A minibinder against a Mucoromycota cold-shock domain protein

A tyrosine, able to offer both an aromatic face and a hydrogen bond, sat among phenylalanines on the strands of the target, a CSD (cold-shock domain)-containing protein from Mucoromycota. Lysines and glutamates occupied the nearby loops.

Target sequence: MTTSTSTTGPIRKLGHVKFFNSTKGYGFIIPTEPLVETIIGQPSIEVFVHHSAILGGGFKSLAEGEMVEYDLIQGPKGMQAANVSGPEGKPVRGDPNAHRPYHHYRYQRYI

Starting binder, a helical design of 63 residues: PFTEADLRAYGLNDFDVGIGTDMIDFMKAGDDSRFFSIANALYRQYPDFVRDALAEWRRRVNQ

Predicted complex (target, then binder):
């Protein structure tokens, strides 16, 4: 059986990091192509991202302005970025000066 | 009106209280894009909080 090759796999979105708070573990991505779907209120051009959605190990952070790929999903709490990577599946750059973990907030599974 | 205690009364856990506080601060600063981004991220878990935050945003816009 010949498999179709025109479209395969998940549709990844591309954007750049507008803001990331490494202490609180969340930030926002500006999509390269504006989203037309919102559930609530006015159009939003920034997509919420939690650090737990960042692919890879170790300390997870994003650098302001870095380019990322991600999936936009409807999670249990609402819309969010998932499976966040650098372009073409590369690791995110991250912020080499991100705040060191302290006793502030411990990690918590984002559901 | 949207203090940390108020957010906990809506049921926000310790992690989400920090995010919810920032959502309110973005509304007060006029950063509608971030306000709505967080609202869309939290509405399924905290519908009453998001509804009331949206009502307050609407009051501010209509002044």
């Amino acid at each position: 059986m010949t498999t179709s090759t025109s479209t395969t796999g998940p549709i990844r979105k591309l954007g750049h990091v507008k803001f990331f708070n490494s202490t609180k573990g969340y930030g926002f991505i500006i999509p390269t192509e504006p989203l037309v779907e919102t559930i609530i209120g006015q159009p939003s051009i920034e997509v919420f991202v939690h650090h737990s959605a960042i692919l890879g190990g170790g300390f997870k952070s994003l650098a302001e302005g870095e380019m990322v790929e991600y999936d936009l999903i409807q999670g249990p709490k609402g819309m969010q970025a998932a499976n966040v990577s650098g372009p073409e599946g590369k690791p995110v750059r991250g912020d080499p000066n991100a705040h060191r973990p302290y006793h502030h907030y411990r990690y918590q599974r984002y559901i | 009106p949207f203090t940390e205690a108020d957010l906990r009364a809506y049921g926000l856990n310790d992690f989400d209280v920090g995010i919810g506080t920032d959502m309110i601060d973005f509304m007060k600063a006029g950063d509608d894009s971030r306000f709505f981004s967080i609202a869309n991220a939290l509405y399924r878990q905290y519908p009453d909080f998001v509804r009331d935050a949206l009502a307050e945003w609407r009051r501010r816009v209509n002044q």

Every structure and outcome here was a computed prediction, and none was measured in a laboratory.

At the start, the binder's second helix laid Phe15 against the target's His50 and Ile19 against its Tyr26 and Phe48, while binder Asp16 and Asp22 paired with target Lys77 and Lys24, respectively. The third helix crossed the target's Phe28.

1. With D14Q, F15R and S37E, the binder greatly underperformed the starting design in silico. Phe15 had rested on target His50, and Ser37 had hydrogen-bonded to the target's backbone, whereas Asp14 had no steady partner. No reliable pose emerged, perhaps because long, charged side chains suited neither contact.

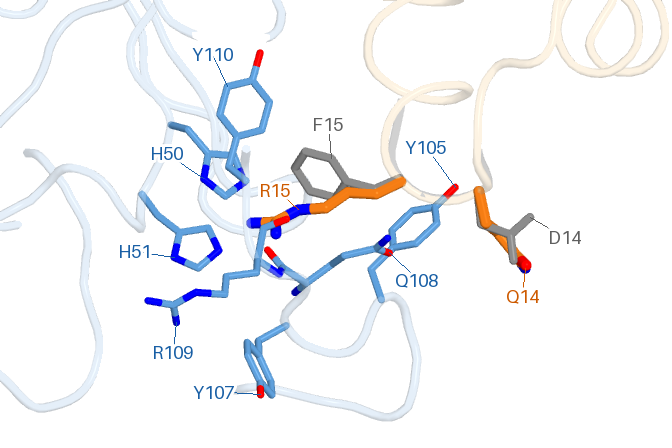
F15R and D14Q on the earlier pose, old side chains gray and new ones orange, with target residues including His50 and His51 in blue. In every panel, a dashed line is a polar contact in that particular model; the text goes by what most predictions agree on, which may be fewer bonds.

2. The swaps G20A, S37T and Q45E outperformed the start in silico and were carried forward as the incumbent. Thr37 kept serine's contact with target Phe28, packed against target Phe48 and hydrogen-bonded to target Ser44, so its added methyl may have suited the rings. Glu45 lay against target Lys77 as glutamine had, and position 20 still lacked a steady contact. No swap could be credited alone.

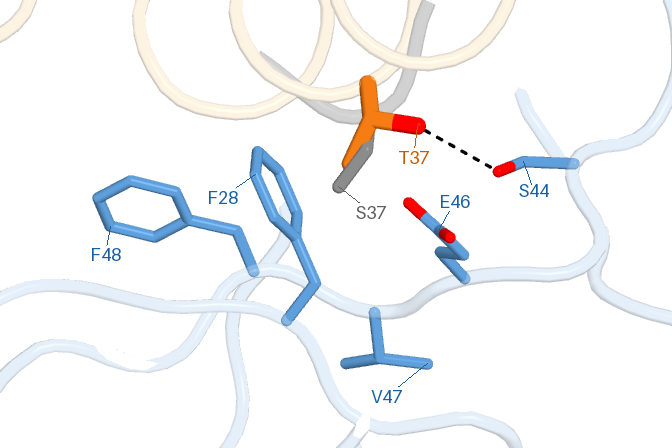
S37T with target Phe28, Ser44, Glu46 and Phe48.

3. Adding N40Q, R51D and R58Y gave a design that outperformed the incumbent by a wide margin in silico and replaced it. Asn40, on the third helix, had touched target Thr38, Ile39, Ile40 and Met79. Gln40 made no steady contact, nor did the swapped residues of the fourth helix. The pose shifted: Phe15 gained target Tyr26 and Phe48, and Asp22 bonded to target Asn21, while binder Phe26 and Arg34 left target Phe28. Releasing Asn40's hold may have let the second helix settle, although that swap was not isolated.

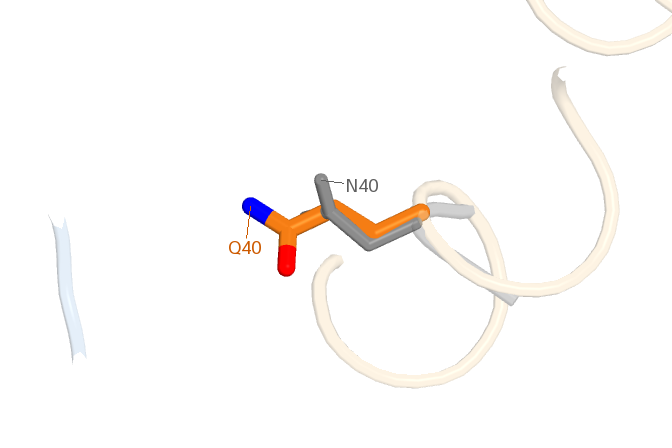
N40Q, with the old binder laid onto the new pose.

4. F15Y, S33N and E45S together underperformed the new incumbent severely in silico, leaving the pose uncertain. Phe15 had nestled among target Tyr26, Phe48 and His50, where an extra hydroxyl might fit poorly. The other swaps disturbed Ser33's hydrogen bond to target Lys18 and Glu45's salt bridge to target Lys77, at least by inference.

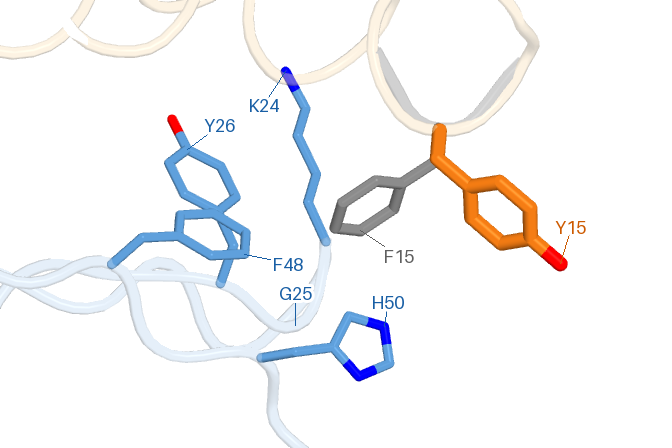
F15Y on the earlier pose, with target Tyr26, Phe48 and His50.

5. A variant carrying F15T, G18E and T37Y underperformed heavily in silico and could not be placed reliably. Threonine removed the ring at position 15, and glutamate added bulk where Gly18's backbone had bonded to target Lys24. Tyrosine was plausibly too large to replace Thr37, which had touched target Phe28 while bonding to target Lys18 and Glu46.

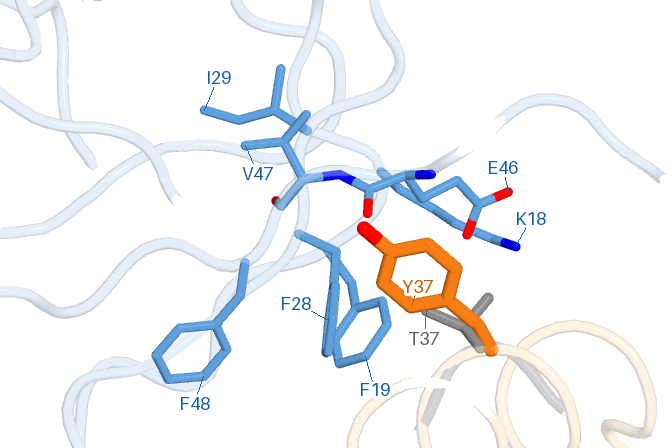
T37Y on the earlier pose, with target Lys18, Phe28 and Glu46.

6. G18D, S33D and A41Y underperformed the incumbent in silico. Where Ala41 had touched only target Phe28, tyrosine also reached target Phe48 and Lys77, but binder Glu45 lost target Pro76. Asp33 formed a salt bridge with target Lys18 while approaching the like charge of target Glu46. Repulsion or crowding may have outweighed the added contacts.

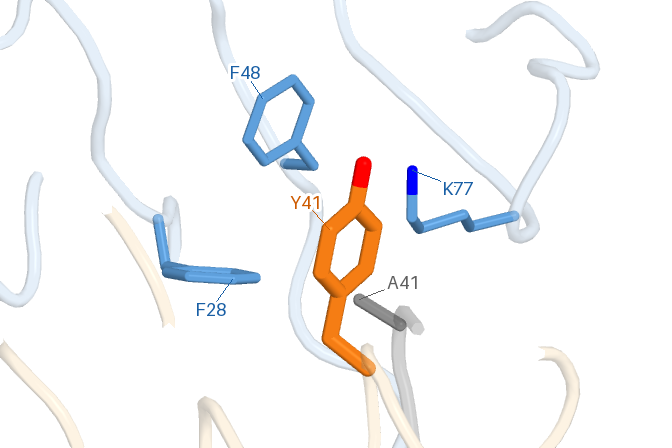
A41Y with target Phe28, Phe48 and Lys77.

7. Combining F15Y, L42F and E45S led to marked underperformance in silico, with no dependable pose. Leu42 had only grazed target Lys77. The other swaps were shared with trial 4, which cast suspicion on altering Phe15's aromatic packing or Glu45's salt bridge, without separating the two.

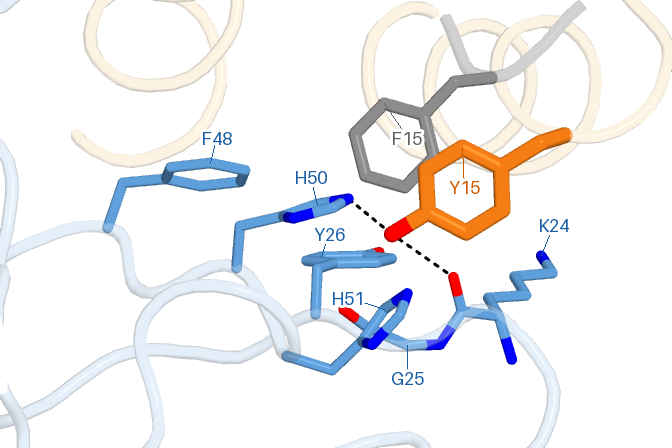
F15Y with target Tyr26, Phe48, His50 and His51.

8. After F15E, D16H and D22R, the design underperformed drastically in silico, and its placement was unresolved. Besides losing the Phe15 ring, it gave up the aspartates that had paired with target Lys77 and Lys24. Arg22 would probably have faced a positive charge with one of its own.

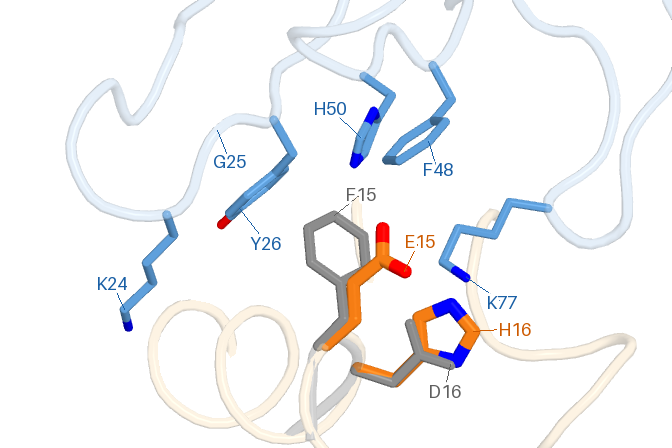
F15E and D16H on the earlier pose, with target Tyr26, Phe48 and Lys77.

9. The trial of G18Q, S33D and A41M underperformed in silico. Gln18 kept the backbone bond to target Lys24, Asp33 paired with target Lys18, and Met41 extended from target Phe28 to Phe48 and Lys77. As in trial 6, Glu45 lost target Pro76, but no close like charge appeared, so repulsion alone seemed unlikely to explain both results.

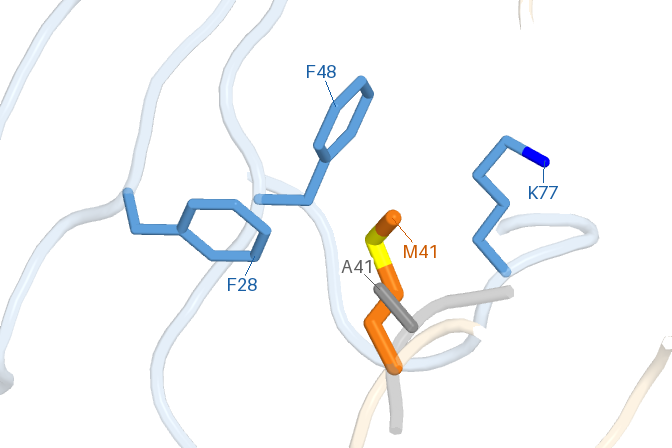
A41M with target Phe28, Phe48 and Lys77.

10. D16E, A41V and R44L underperformed by a large margin in silico. In a shifted pose, position 16 traded target Lys77 for Arg109, position 41 traded target Phe28 for Phe48, and Leu44 leaned on target Pro76, which arginine had merely brushed. Binder Phe15 slid off target Tyr26 and Phe48, undoing a gain from trial 3 and possibly explaining the loss.

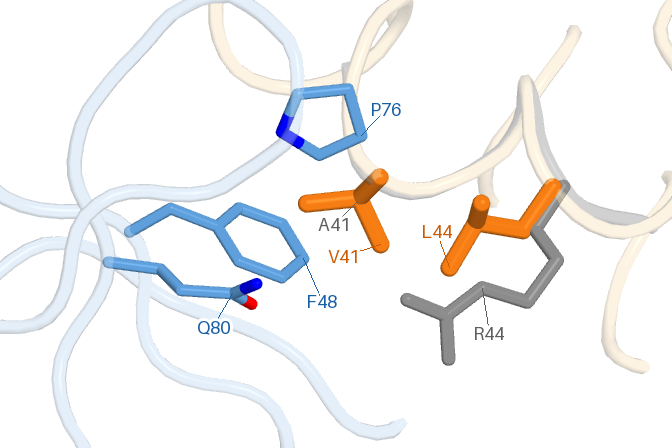
A41V and R44L with target Phe48 and Pro76, the old binder laid onto the new pose.

11. With D22I, R34K and E45Y, the binder sharply underperformed in silico and found no trustworthy pose. Isoleucine could reproduce neither Asp22's hydrogen bonds to target Asn21 and Tyr26 nor its salt bridge to target Lys24. Arg34's contacts with target Phe19 and Glu64 may also have suffered, and Tyr45 offered target Lys77 no opposite charge.

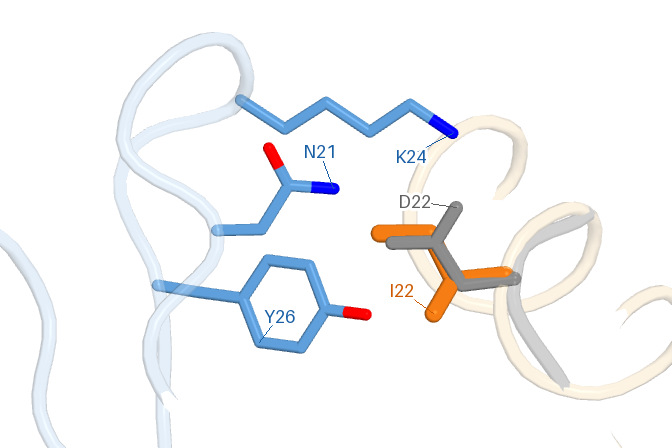
D22I on the earlier pose, with target Asn21, Lys24 and Tyr26.

12. The set T21H, S33Q and R34N underperformed the incumbent in silico. Position 21 still only skimmed target Lys24. Gln33 lost serine's hydrogen bond to target Lys18; Asn34 supplied one and stayed on target Phe19, but lacked arginine's salt bridge to target Glu64. That lost charge pair was a plausible cost.

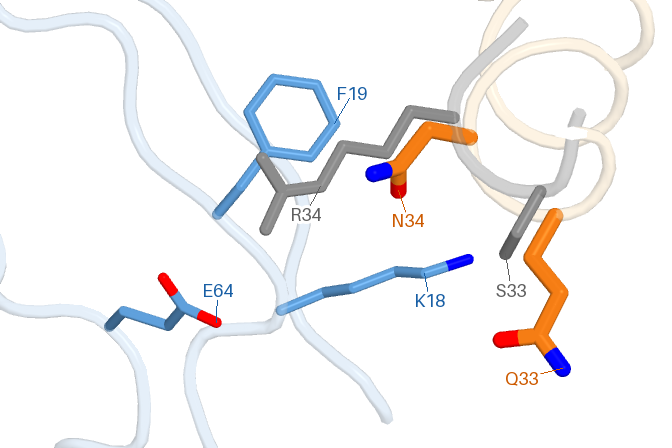
R34N and S33Q with target Lys18, Phe19 and Glu64.

13. F15T, T21E and T37Y underperformed greatly in silico, with no clear pose. Thr21 had hardly met the target, so the likelier causes were those shared with trial 5: a missing ring beside target Tyr26 and excess bulk over target Phe28.

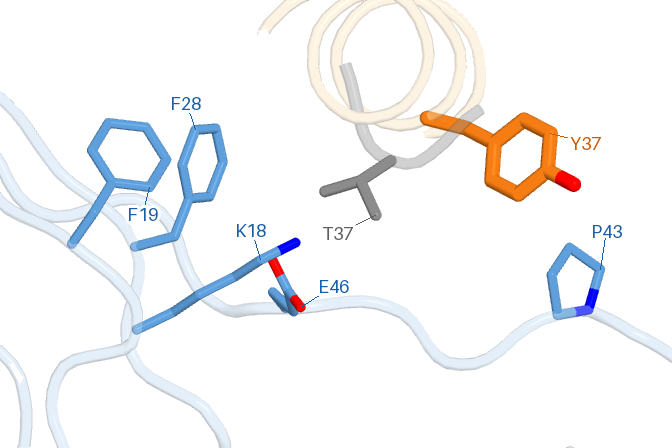
T37Y with target Lys18, Phe19, Phe28 and Glu46.

14. Introducing F15L, D22E and E45I made the design underperform badly in silico and left its pose in doubt. Leucine stayed hydrophobic and glutamate stayed acidic, suggesting that shape and reach mattered around target Tyr26. However, removing Glu45's charge beside target Lys77 could also have been responsible.

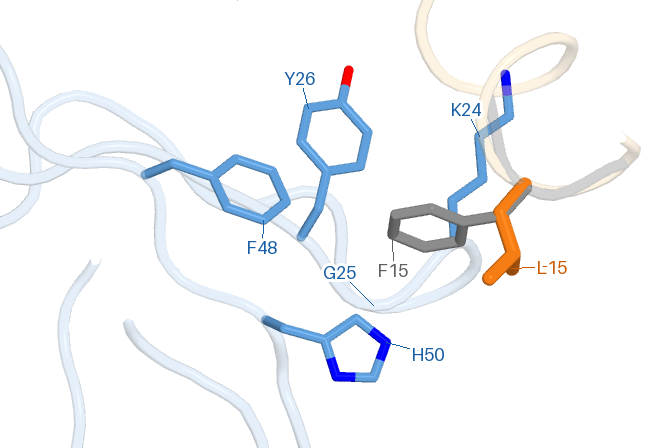
F15L on the earlier pose, with target Tyr26, Phe48 and His50.

15. The I19V, A41K and R44K variant underperformed steeply in silico and lacked a credible pose. Valine shortened the side chain that had covered target Tyr26 and Phe48, while Lys41 brought a long, charged chain to alanine's place on target Phe28. Either could have spoiled the packing; Arg44 had made only glancing contact.

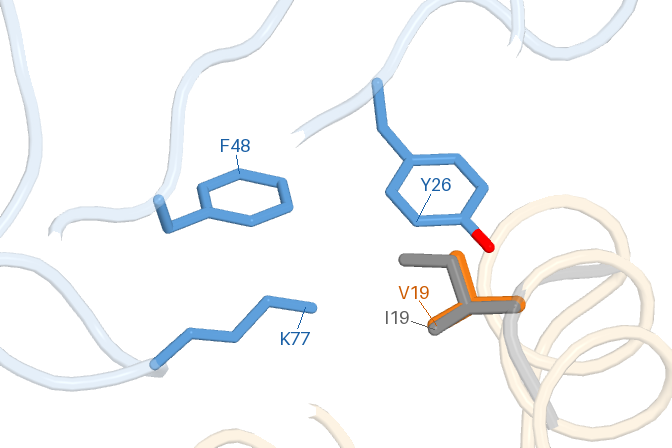
I19V on the earlier pose, with target Tyr26, Phe48 and Lys77.

16. F15M, G18D and E45A strongly underperformed in silico. Met15 kept target His50 but lost target Tyr26 and Phe48, suggesting that a flexible chain could not stand in for the ring. Ala45 touched target Lys77 without a salt bridge and lost target Pro76. Asp18's added packing on target Lys24 evidently did not compensate.

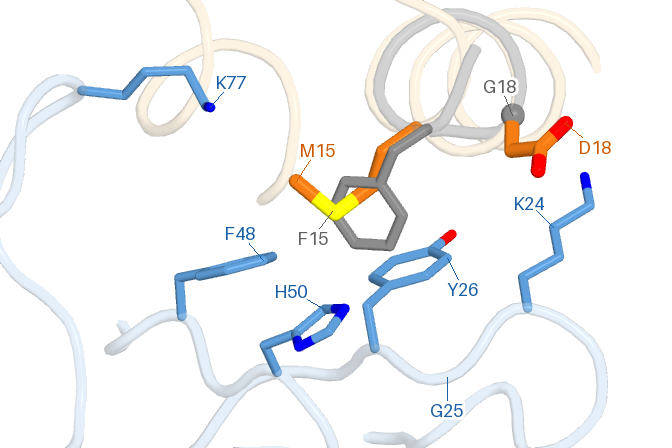
F15M and G18D with target Lys24, Tyr26, Phe48 and His50.

17. A design bearing I19F, T37K and E45Y underperformed by far in silico, without a settled pose. Phenylalanine may have overfilled Ile19's place on target Tyr26 and Phe48. Lys37 would have brought positive charge near target Lys18, formerly threonine's partner, and Tyr45 removed the acid facing target Lys77.

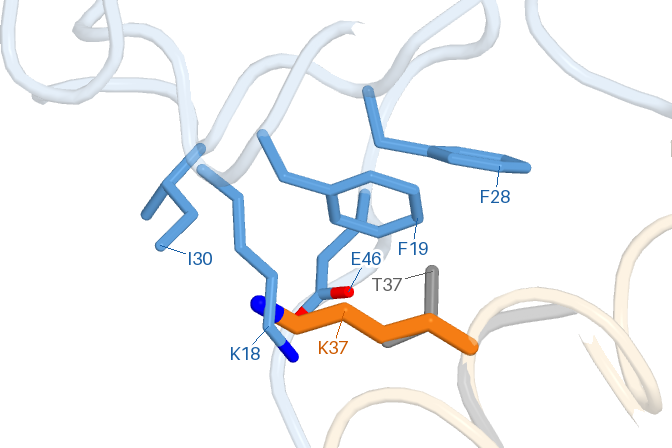
T37K on the earlier pose, with target Lys18, Phe28 and Glu46.

The best design overall came from trial 3 and carried G20A, S37T, N40Q, Q45E, R51D and R58Y. It far outperformed the start in silico, and its interface was predicted with confidence.

Final sequence: PFTEADLRAYGLNDFDVGIATDMIDFMKAGDDSRFFTIAQALYREYPDFVDDALAEWYRRVNQ

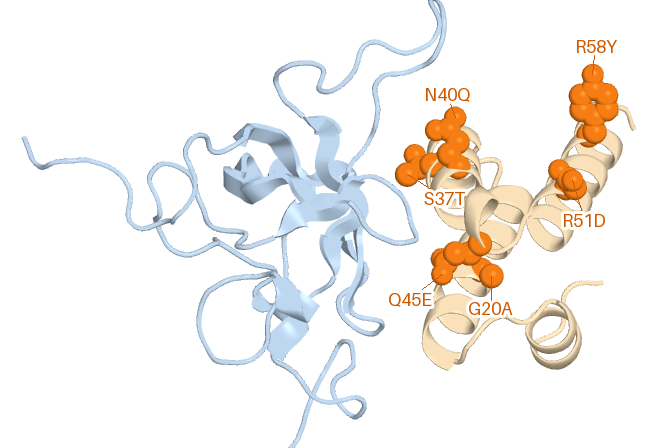
The final complex, with the target pale blue, the binder pale orange and side chains that differ from the start as orange spheres.

The predictions favored a binder that covered the target's aromatic strands with closely fitted side chains. Binder Phe15 and Ile19 lay on target Tyr26 and Phe48, binder Phe26 and Ile38 on target Phe19, and the compact Thr37 and Ala41 on target Phe28. Around this patch they favored complementary polar groups: binder Asp22 for target Asn21, Lys24 and Tyr26; binder Asp16 and Glu45 for target Lys77; binder Arg34 for target Glu64; and the hydroxyls of binder Ser33 and Thr37 for target Lys18.

Because swaps always came in groups, each positional preference remained an inference. Within that limit, the predictions argued against replacing the binder's Phe15, resizing Ile19, enlarging Gly18, Thr37 or Ala41, or giving up the surrounding salt bridges, even where a swap added contacts.